A binder for this site on the GreA/GreB C-terminal domain-containing protein from Flavobacteriia faces a mixed chemical problem. Helices present charged side chains, while neighbouring strands and loops mingle hydrophobic patches with polar groups. Covering hydrophobic surface is favourable, but burying a polar group without a partner is costly.

Target: MSIKNQIINHYQVLLQDKIDVYQDLIASLTEDAQNDAKSSAGDKHETTLSKLHIEQEKIALKLNEALTQKQVVTKIDLDQQTDRVVLGSLVKTNNLIVLIATALPKITIDNQSFFSISPQSPLGEQLLGQEIGHTFQMNQVHYEILEIL

Starting nanobody: QVQLVESGGGLVQAGGSLRLSCAASGRTSDLYGVGWFRQAPGKEREFVAAIDLDLGITYYADSVKGRFTISRDNAKNTVYLQMNSLKPEDTAVYYCAAATEARDTLEDEEDYDYWGQGTQVTVSS

The predicted pose of the binder on its target:
């Protein structure tokens, strides 16, 4: 299994676990709202239901975000070969190795760190469309593109 | 959880400098990013600067680029905002905020999970 495939598999598992947690939270909040509606009356009941509804909306937004991120990662073509950095590229530089996809936590595989960023991030904007050998400086750190996978 | 304590605010004359500090304590290992926001009297809170803690990538509002510098000291779990060439329009309460989820950008206040109490910065003409 290629390192790119391993990175993508790690992120898919991470995102699915997050999705599962959010789905369980939404189900639990829905049950709480139903039980509270049956047992409560008056102003306190209305305030409690309003707080539960607000929390449900917050979790639903987080779920939609995670689903979108999983779609980005899942659509990456493991067999792509390009001369320039594009969405889905795994870019090796002199300082770090970064997947161009969506913002996700750093991961470590066999004592090597890998990062995931969106094309819209500052580092993503510097890398997107560039070729092997391209150099740039960001935050006084010098970068050179060494590989595009 | 995470507690954020800002310090370094105060009164300064236009053209002067201040350095704000944001000390984080608690479960800080899960933090992805730290940002600074500010709110002037009668205005909405606005983004100032942020830093991601994995890559060290920095973000700045256009109004502060070239004048403000965000940095970190991982050994102290502290993020700094160096504010140079201060102007009266920089007068505001400055808030430190921390995000626990990776984000495409760190400029949106809705993405921050923890907030400090704020520190006043007043720039006199």
């Amino acid at each position: 299994m290629s390192i790119k495939n391993q990175i993508i598999n790690h992120y898919q598992v991470l995102l699915q676990d997050k999705i599962d947690v959010y789905q369980d939270l939404i189900a639990s909040l829905t049950e709480d709202a139903q039980n509270d509606a049956k047992s409560s009356a008056g102003d306190k009941h209305e305030t409690t239901l309003s707080k539960l509804h607000i929390e449900q909306e917050k979790i639903a937004l987080k779920l939609n975000e995670a689903l979108t991120q999983k779609q980005v990662v899942t659509k990456i073509d493991l067999d792509q070969q390009t001369d320039r950095v594009v969405l889905g590229s795994l870019v090796k530089t002199n300082n770090l190795i970064v997947l161009i996809a969506t913002a996700l936590p750093k991961i470590t595989i066999d004592n090597q760190s890998f990062f995931s960023i969106s094309p819209q991030s500052p580092l993503g904007e510097q890398l997107l469309g560039q070729e092997i050998g391209h150099t740039f400086q960001m935050n006084q750190v010098h970068y050179e593109i060494l590989e595009i996978l | 959880q995470v507690q954020l304590v800002e310090s370094g605010g105060g009164l300064v004359q236009a053209g002067g400098s201040l350095r704000l500090s944001c000390a984080a304590s608690g479960r800080t290992s899960d933090l992805y990013g730290v940002g600074w926001f500010r709110q002037a009297p009668g205005k909405e809170r606005e983004f100032v600067a942020a830093i991601d803690l994995d890559l060290g990538i920095t973000y700045y509002a256009d109004s502060v680029k070239g004048r403000f510098t965000i940095s970190r000291d991982n050994a102290k779990n502290t993020v700094y905002l160096q504010m140079n060439s201060l102007k009266p329009e920089d007068t505001a309460v400055y808030y430190c905020a921390a995000a626990t989820e990776a984000r495409d950008t760190l400029e949106d206040e809705e993405d921050y999970d923890y907030w400090g109490q704020g520190t006043q910065v007043t720039v006199s003409s």

All structures and outcomes here come from computational prediction, and none has been checked by experiment. Numbering is sequential along each chain, not by an antibody scheme. Each mutant is built on and compared with the reference, the best design so far. Replacements are always in the nanobody, and target residues are marked as such.

What does A99L+R103S do to CDR3, where A99 has no steady contact and R103 forms a salt bridge with target E65?

Result: The prediction is essentially unchanged. L99 finds no partner and S103 only grazes target A103, but binder D113 gains a salt bridge with target K62, which may offset the lost one.

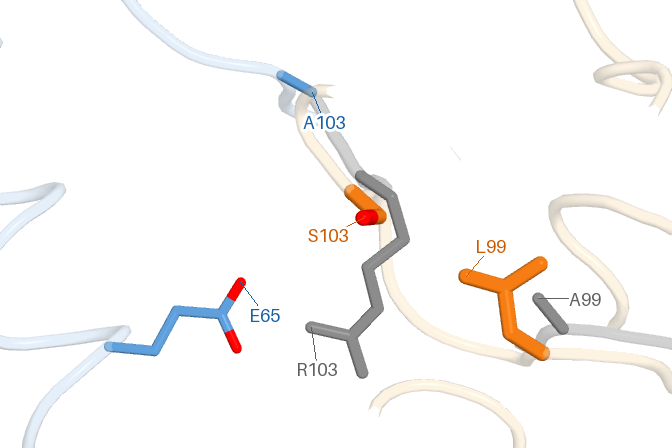
R103S+A99L near target E65 and A103, with old side chains gray, new ones orange and target residues blue. These views use one predicted model apiece and draw its polar contacts as dashes; the text counts only contacts that most of the models share.

How does Y32D fare, given that this CDR1 tyrosine has no steady target contact?

Result: It is a predicted loss, with no reliable binding pose. Contacts do not explain this; the ring may support the binding loops.

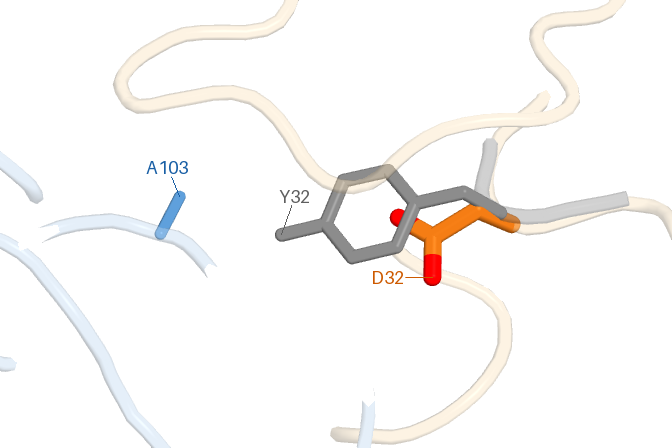
Y32D beside target A103.

In CDR2, I57 rests against target P122, L123 and M138. What follows from I57M?

Result: A predicted gain makes this the new reference. M57 keeps those contacts and adds target S121, probably because a longer, flexible chain fits the patch better. The hydrogen bond to target N139 passes from T58 to the G56 backbone, and D104 gains one to target T102.

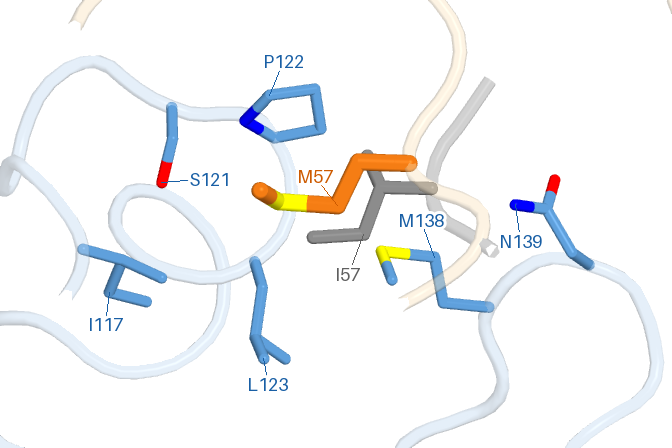
I57M among target S121, P122, L123 and M138.

D54 touches target F115, M57 covers the P122 patch, T58 grazes target P122 and N139, and D104 hydrogen-bonds to target T102 and the A103 backbone while touching S118. What about D54Y+M57F+T58H+D104Y?

Result: The predicted loss is large, and no dependable pose emerges. The rings may crowd the interface, but no one replacement can be blamed.

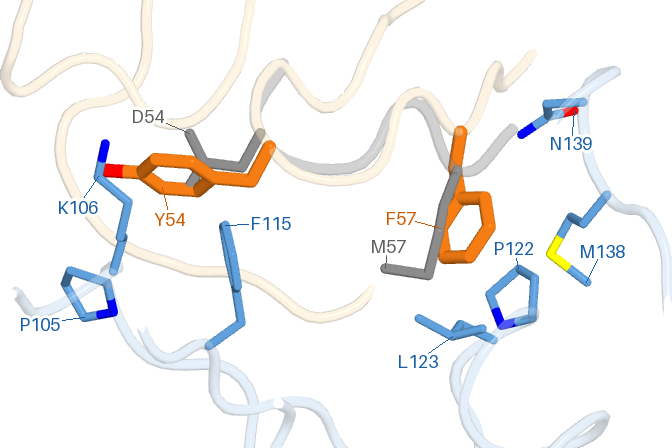
M57F+D54Y with target F115, P122, L123 and M138.

What happens with D54L+G56R+R103I+D104F, at positions that meet target F115, N139, E65 and T102, respectively?

Result: The complex cannot be placed with confidence, a large predicted loss. Removing the hydrogen-bonding carboxylate at 104 or adding bulk at G56 could each be responsible.

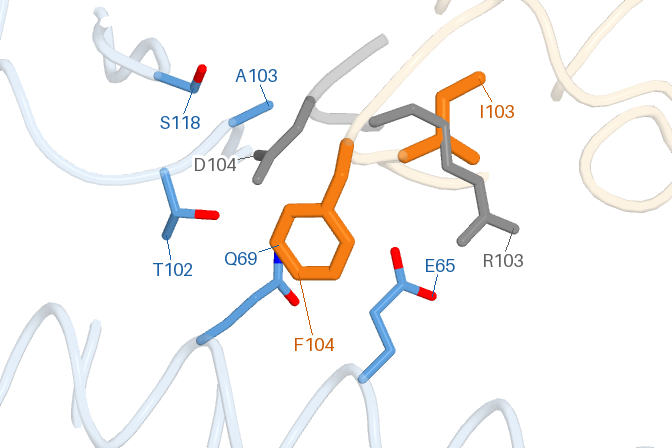
D104F+R103I laid onto the reference pose, near target E65, T102, A103 and S118.

What does R103I do alone, replacing the salt bridge partner of target E65?

Result: Predicted binding holds level. I103 brushes target E65 and A103, D104 settles against target T102, and D113 pairs with target K62. The arginine's salt bridge appears dispensable.

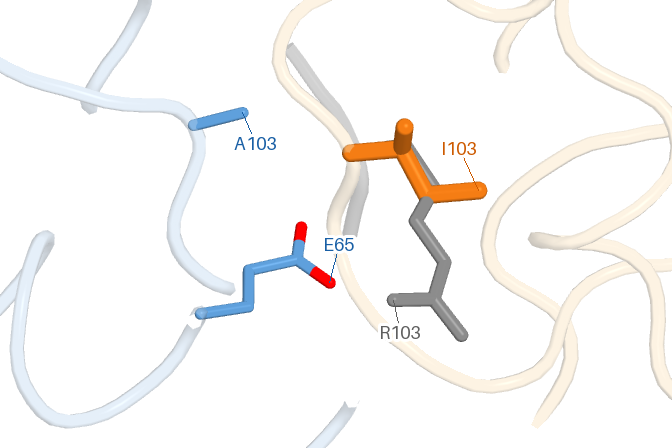
R103I beside target E65 and A103.

How does T100L+R103I compare, changing both the partner of target E65 and a CDR3 threonine with no steady contact?

Result: Again there is no real predicted change. The new contacts match those of R103I alone, and L100 does not engage the target.

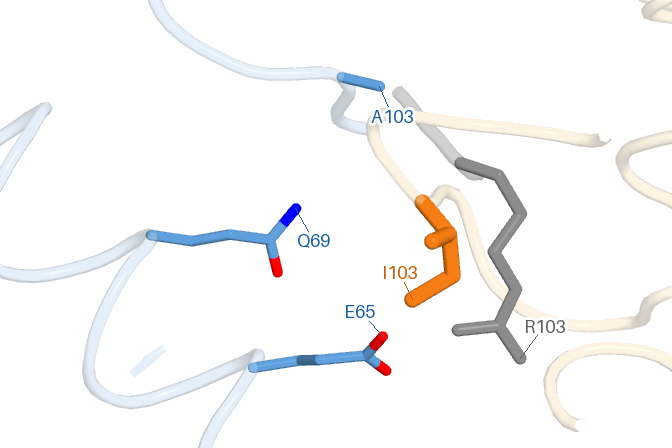
R103I with target E65, Q69 and A103.

D54 lies against target F115. What is the effect of D54G?

Result: The mutant shows a predicted loss. G54 scarcely reaches target F115, and M57 slips off target S121 and P122. D104 trades its hydrogen bond to target T102 for one to S118, and T58 regains target N139. Glycine may loosen CDR2 and so disturb its neighbours' packing.

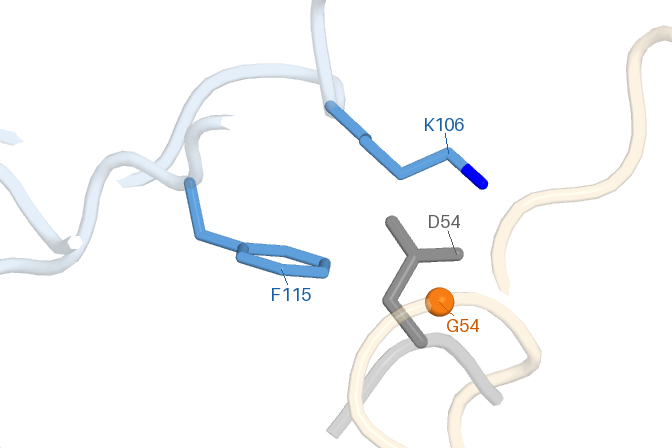
D54G near target K106 and F115.

What comes of D108Y, at a CDR3 position without steady target contact?

Result: Neither gain nor loss is predicted. Y108 also lacks a steady partner, which probably explains the indifference.

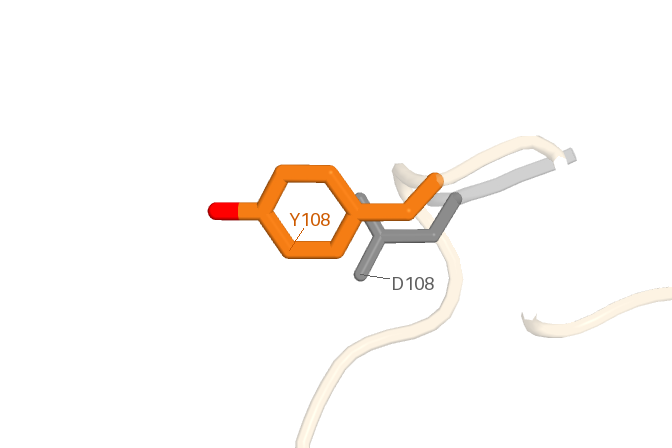
D108Y, with no target residue close enough to draw.

D104 hydrogen-bonds to target T102 and the A103 backbone and touches S118. How does D104L perform?

Result: This single replacement brings a large predicted loss and leaves no credible pose. Leucine is similar in size but cannot form side-chain hydrogen bonds, so polarity seems essential here. That could also account for the mutants carrying D104Y and D104F.

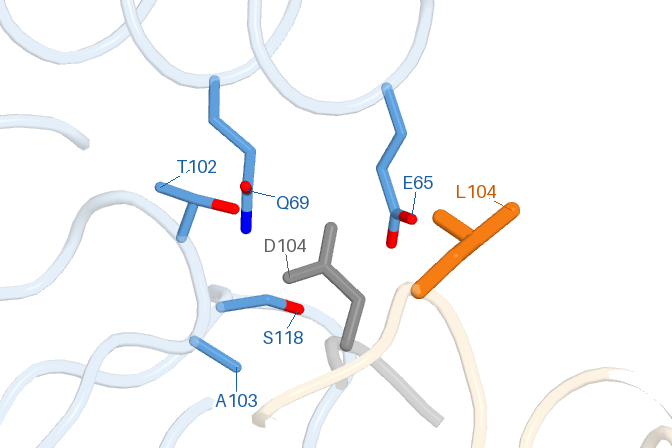
D104L laid onto the reference pose, near target T102, A103 and S118.

Neither T100 nor E107 steadily touches the target. What does T100L+E107D do?

Result: The prediction stays about where it was. Both new side chains remain out of steady contact, so they presumably have little to offer directly.

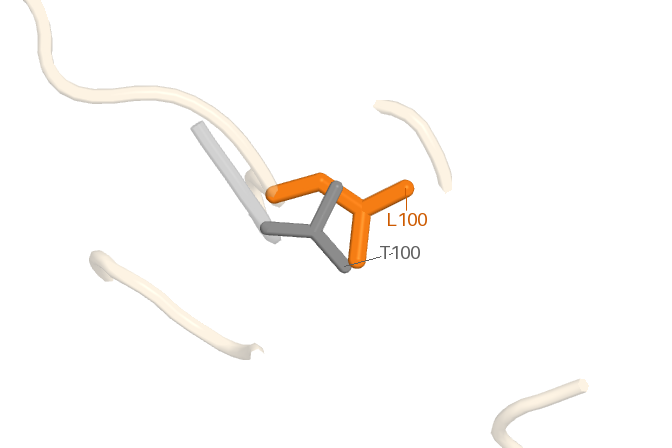
T100L, with no target residue within drawing range.

D54 and L55 touch target F115, E101 pairs with target K18 and hydrogen-bonds to Y22, and R103 pairs with target E65. What follows from D54R+L55H+E101K+R103S?

Result: A large predicted loss follows, with the pose unresolved. K101 would face the like charge of target K18, a plausible cause, though the changes beside F115 may contribute.

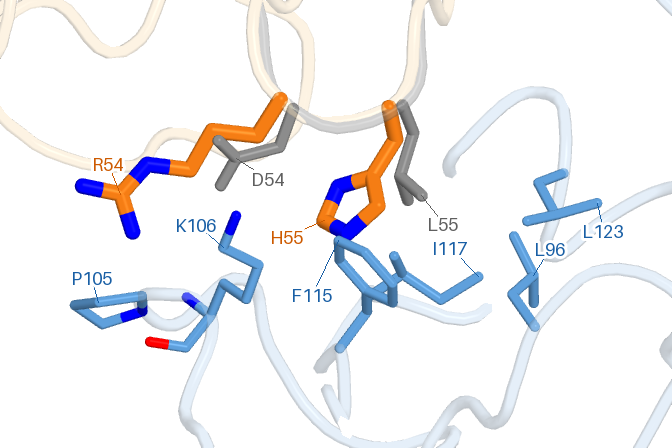
L55H+D54R laid onto the reference pose, near target P105, K106 and F115.

What about A99L+T100L+R103I+D108Y, where only R103, through target E65, has a steady contact to begin with?

Result: The combination yields a predicted gain and becomes the reference. I103 now packs against target E65, E101 against target K18 and D104 against target T102, while D113 pairs with target K62. L99, L100 and Y108 make no steady contact. Each replacement has appeared in a neutral mutant, so they may act jointly on the shape of CDR3.

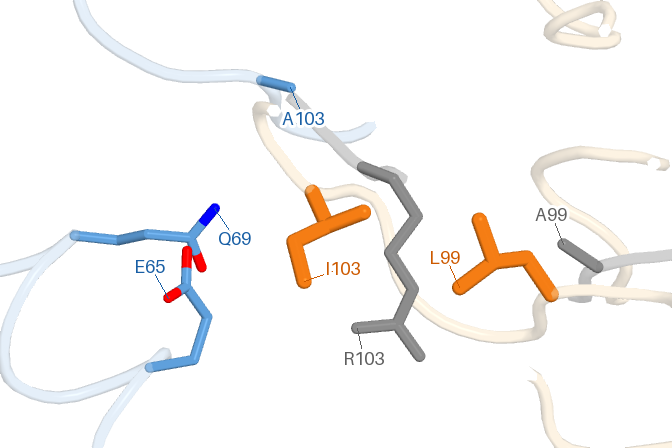
R103I+A99L with target E65, Q69 and A103.

T58 grazes target P122 and N139, and Y59 rests on target P122. How does T58L+Y59F fare?

Result: It makes no appreciable predicted difference. L58 leans on target N139 and F59 stays on target P122, suggesting that the ring matters more there than the hydroxyl.

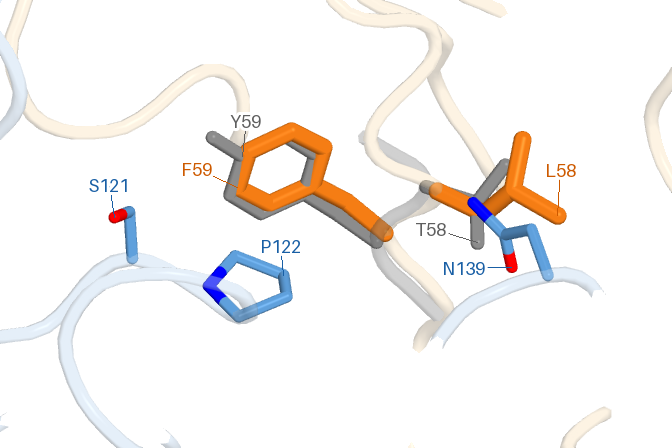
T58L+Y59F beside target S121, P122 and N139.

Binder A102 touches target A103 and L104, while E107 has no steady partner. What is the effect of A102Q+E107D?

Result: This is a predicted gain, and both replacements enter the reference. Q102 extends the contact to target P105, although E101 packs less against target K18. Glutamine's reach is the likelier cause, since D107 makes no steady contact and was earlier part of a neutral mutant.

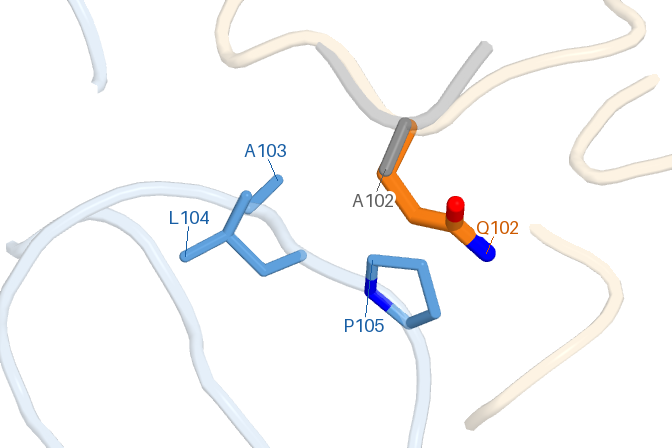
A102Q against target A103, L104 and P105.

Y32 now brushes target A103, the G56 backbone bonds to target N139, and M57 and Y59 share target P122. What does Y32W+G56Q+M57L+Y59F do?

Result: No trustworthy pose survives, and the predicted loss is large. F59 was tolerated before, so suspicion falls on bulk at 32 or 56, or branching at 57.

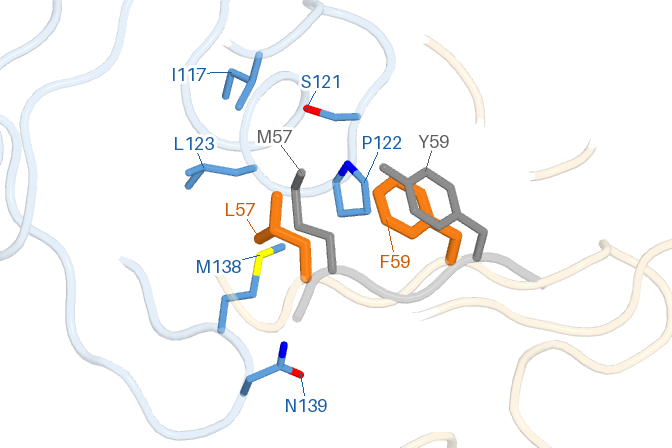
M57L+Y59F near target P122, L123, M138 and N139.

M57 spans target S121, P122, L123 and M138, and Y112 in CDR3 just reaches target K58. What happens with M57A+Y112H?

Result: The mutant suffers a large predicted loss and has no convincing pose. Alanine probably leaves the hydrophobic patch uncovered, though H112 may share the blame.

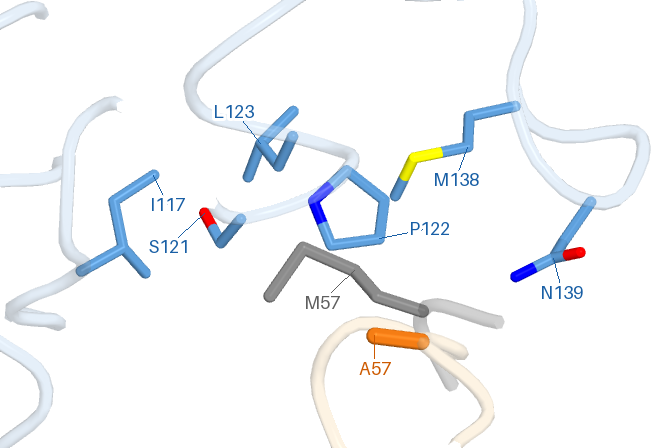
M57A facing target S121, P122, L123 and M138.

M57 covers that same patch and Q102 lies along target A103, L104 and P105. How does M57I+Q102A, which restores both starting residues, compare?

Result: It amounts to a large predicted loss. I57 keeps target P122 and L123 but gives up S121 and M138, while A102 falls short of target P105. This supports the value of reach, without separating the two positions.

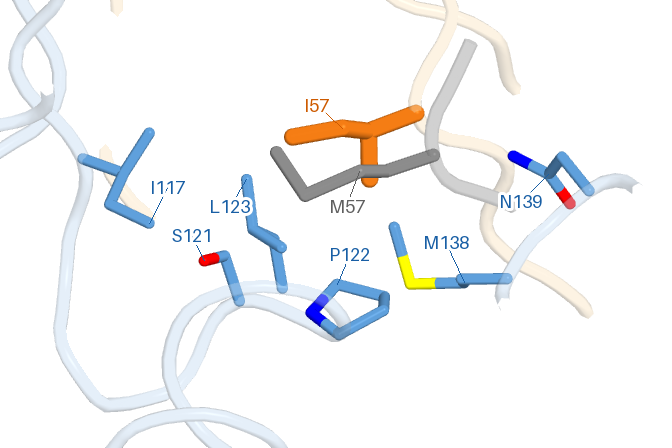
M57I with target S121, P122, L123 and M138.

The best design overall carries I57M+A99L+T100L+A102Q+R103I+E107D+D108Y. It shows a large predicted gain over the start and a confidently modelled interface.

Final nanobody: QVQLVESGGGLVQAGGSLRLSCAASGRTSDLYGVGWFRQAPGKEREFVAAIDLDLGMTYYADSVKGRFTISRDNAKNTVYLQMNSLKPEDTAVYYCAALLEQIDTLDYEEDYDYWGQGTQVTVSS

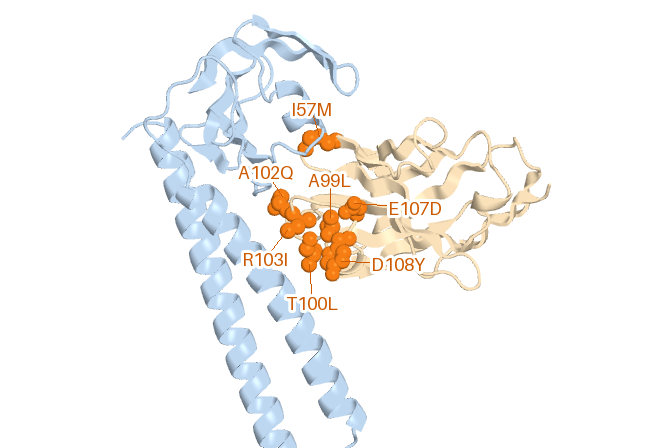
The whole final complex, with the target pale blue, the binder pale orange and side chains that differ from the start as orange spheres.

For this target, the predictions favor hydrophobic cover from CDR2: a long, flexible M57 over target S121, P122, L123 and M138, a ring at 59 on target P122, and L55 on target F115. G56 supplies a backbone hydrogen bond to target N139.

In CDR3 they favor D104 for hydrogen bonds to target T102 and A103, and a side chain at 102, such as glutamine, that reaches target P105. Acidic residues suit the helical lysines, with E101 at target K18 and D113 at target K58 and K62. Position 103 needs no positive charge, and Y108 ends up against target L61. Binder D111 sits near the like charge of target E65, an untested weak point.

The clearest things to avoid are leucine at 104, glycine at 54 and aspartate at 32. Shortening 57, enlarging 56 and reversing the charge at 101 also look unfavourable, though that evidence comes only from combined replacements.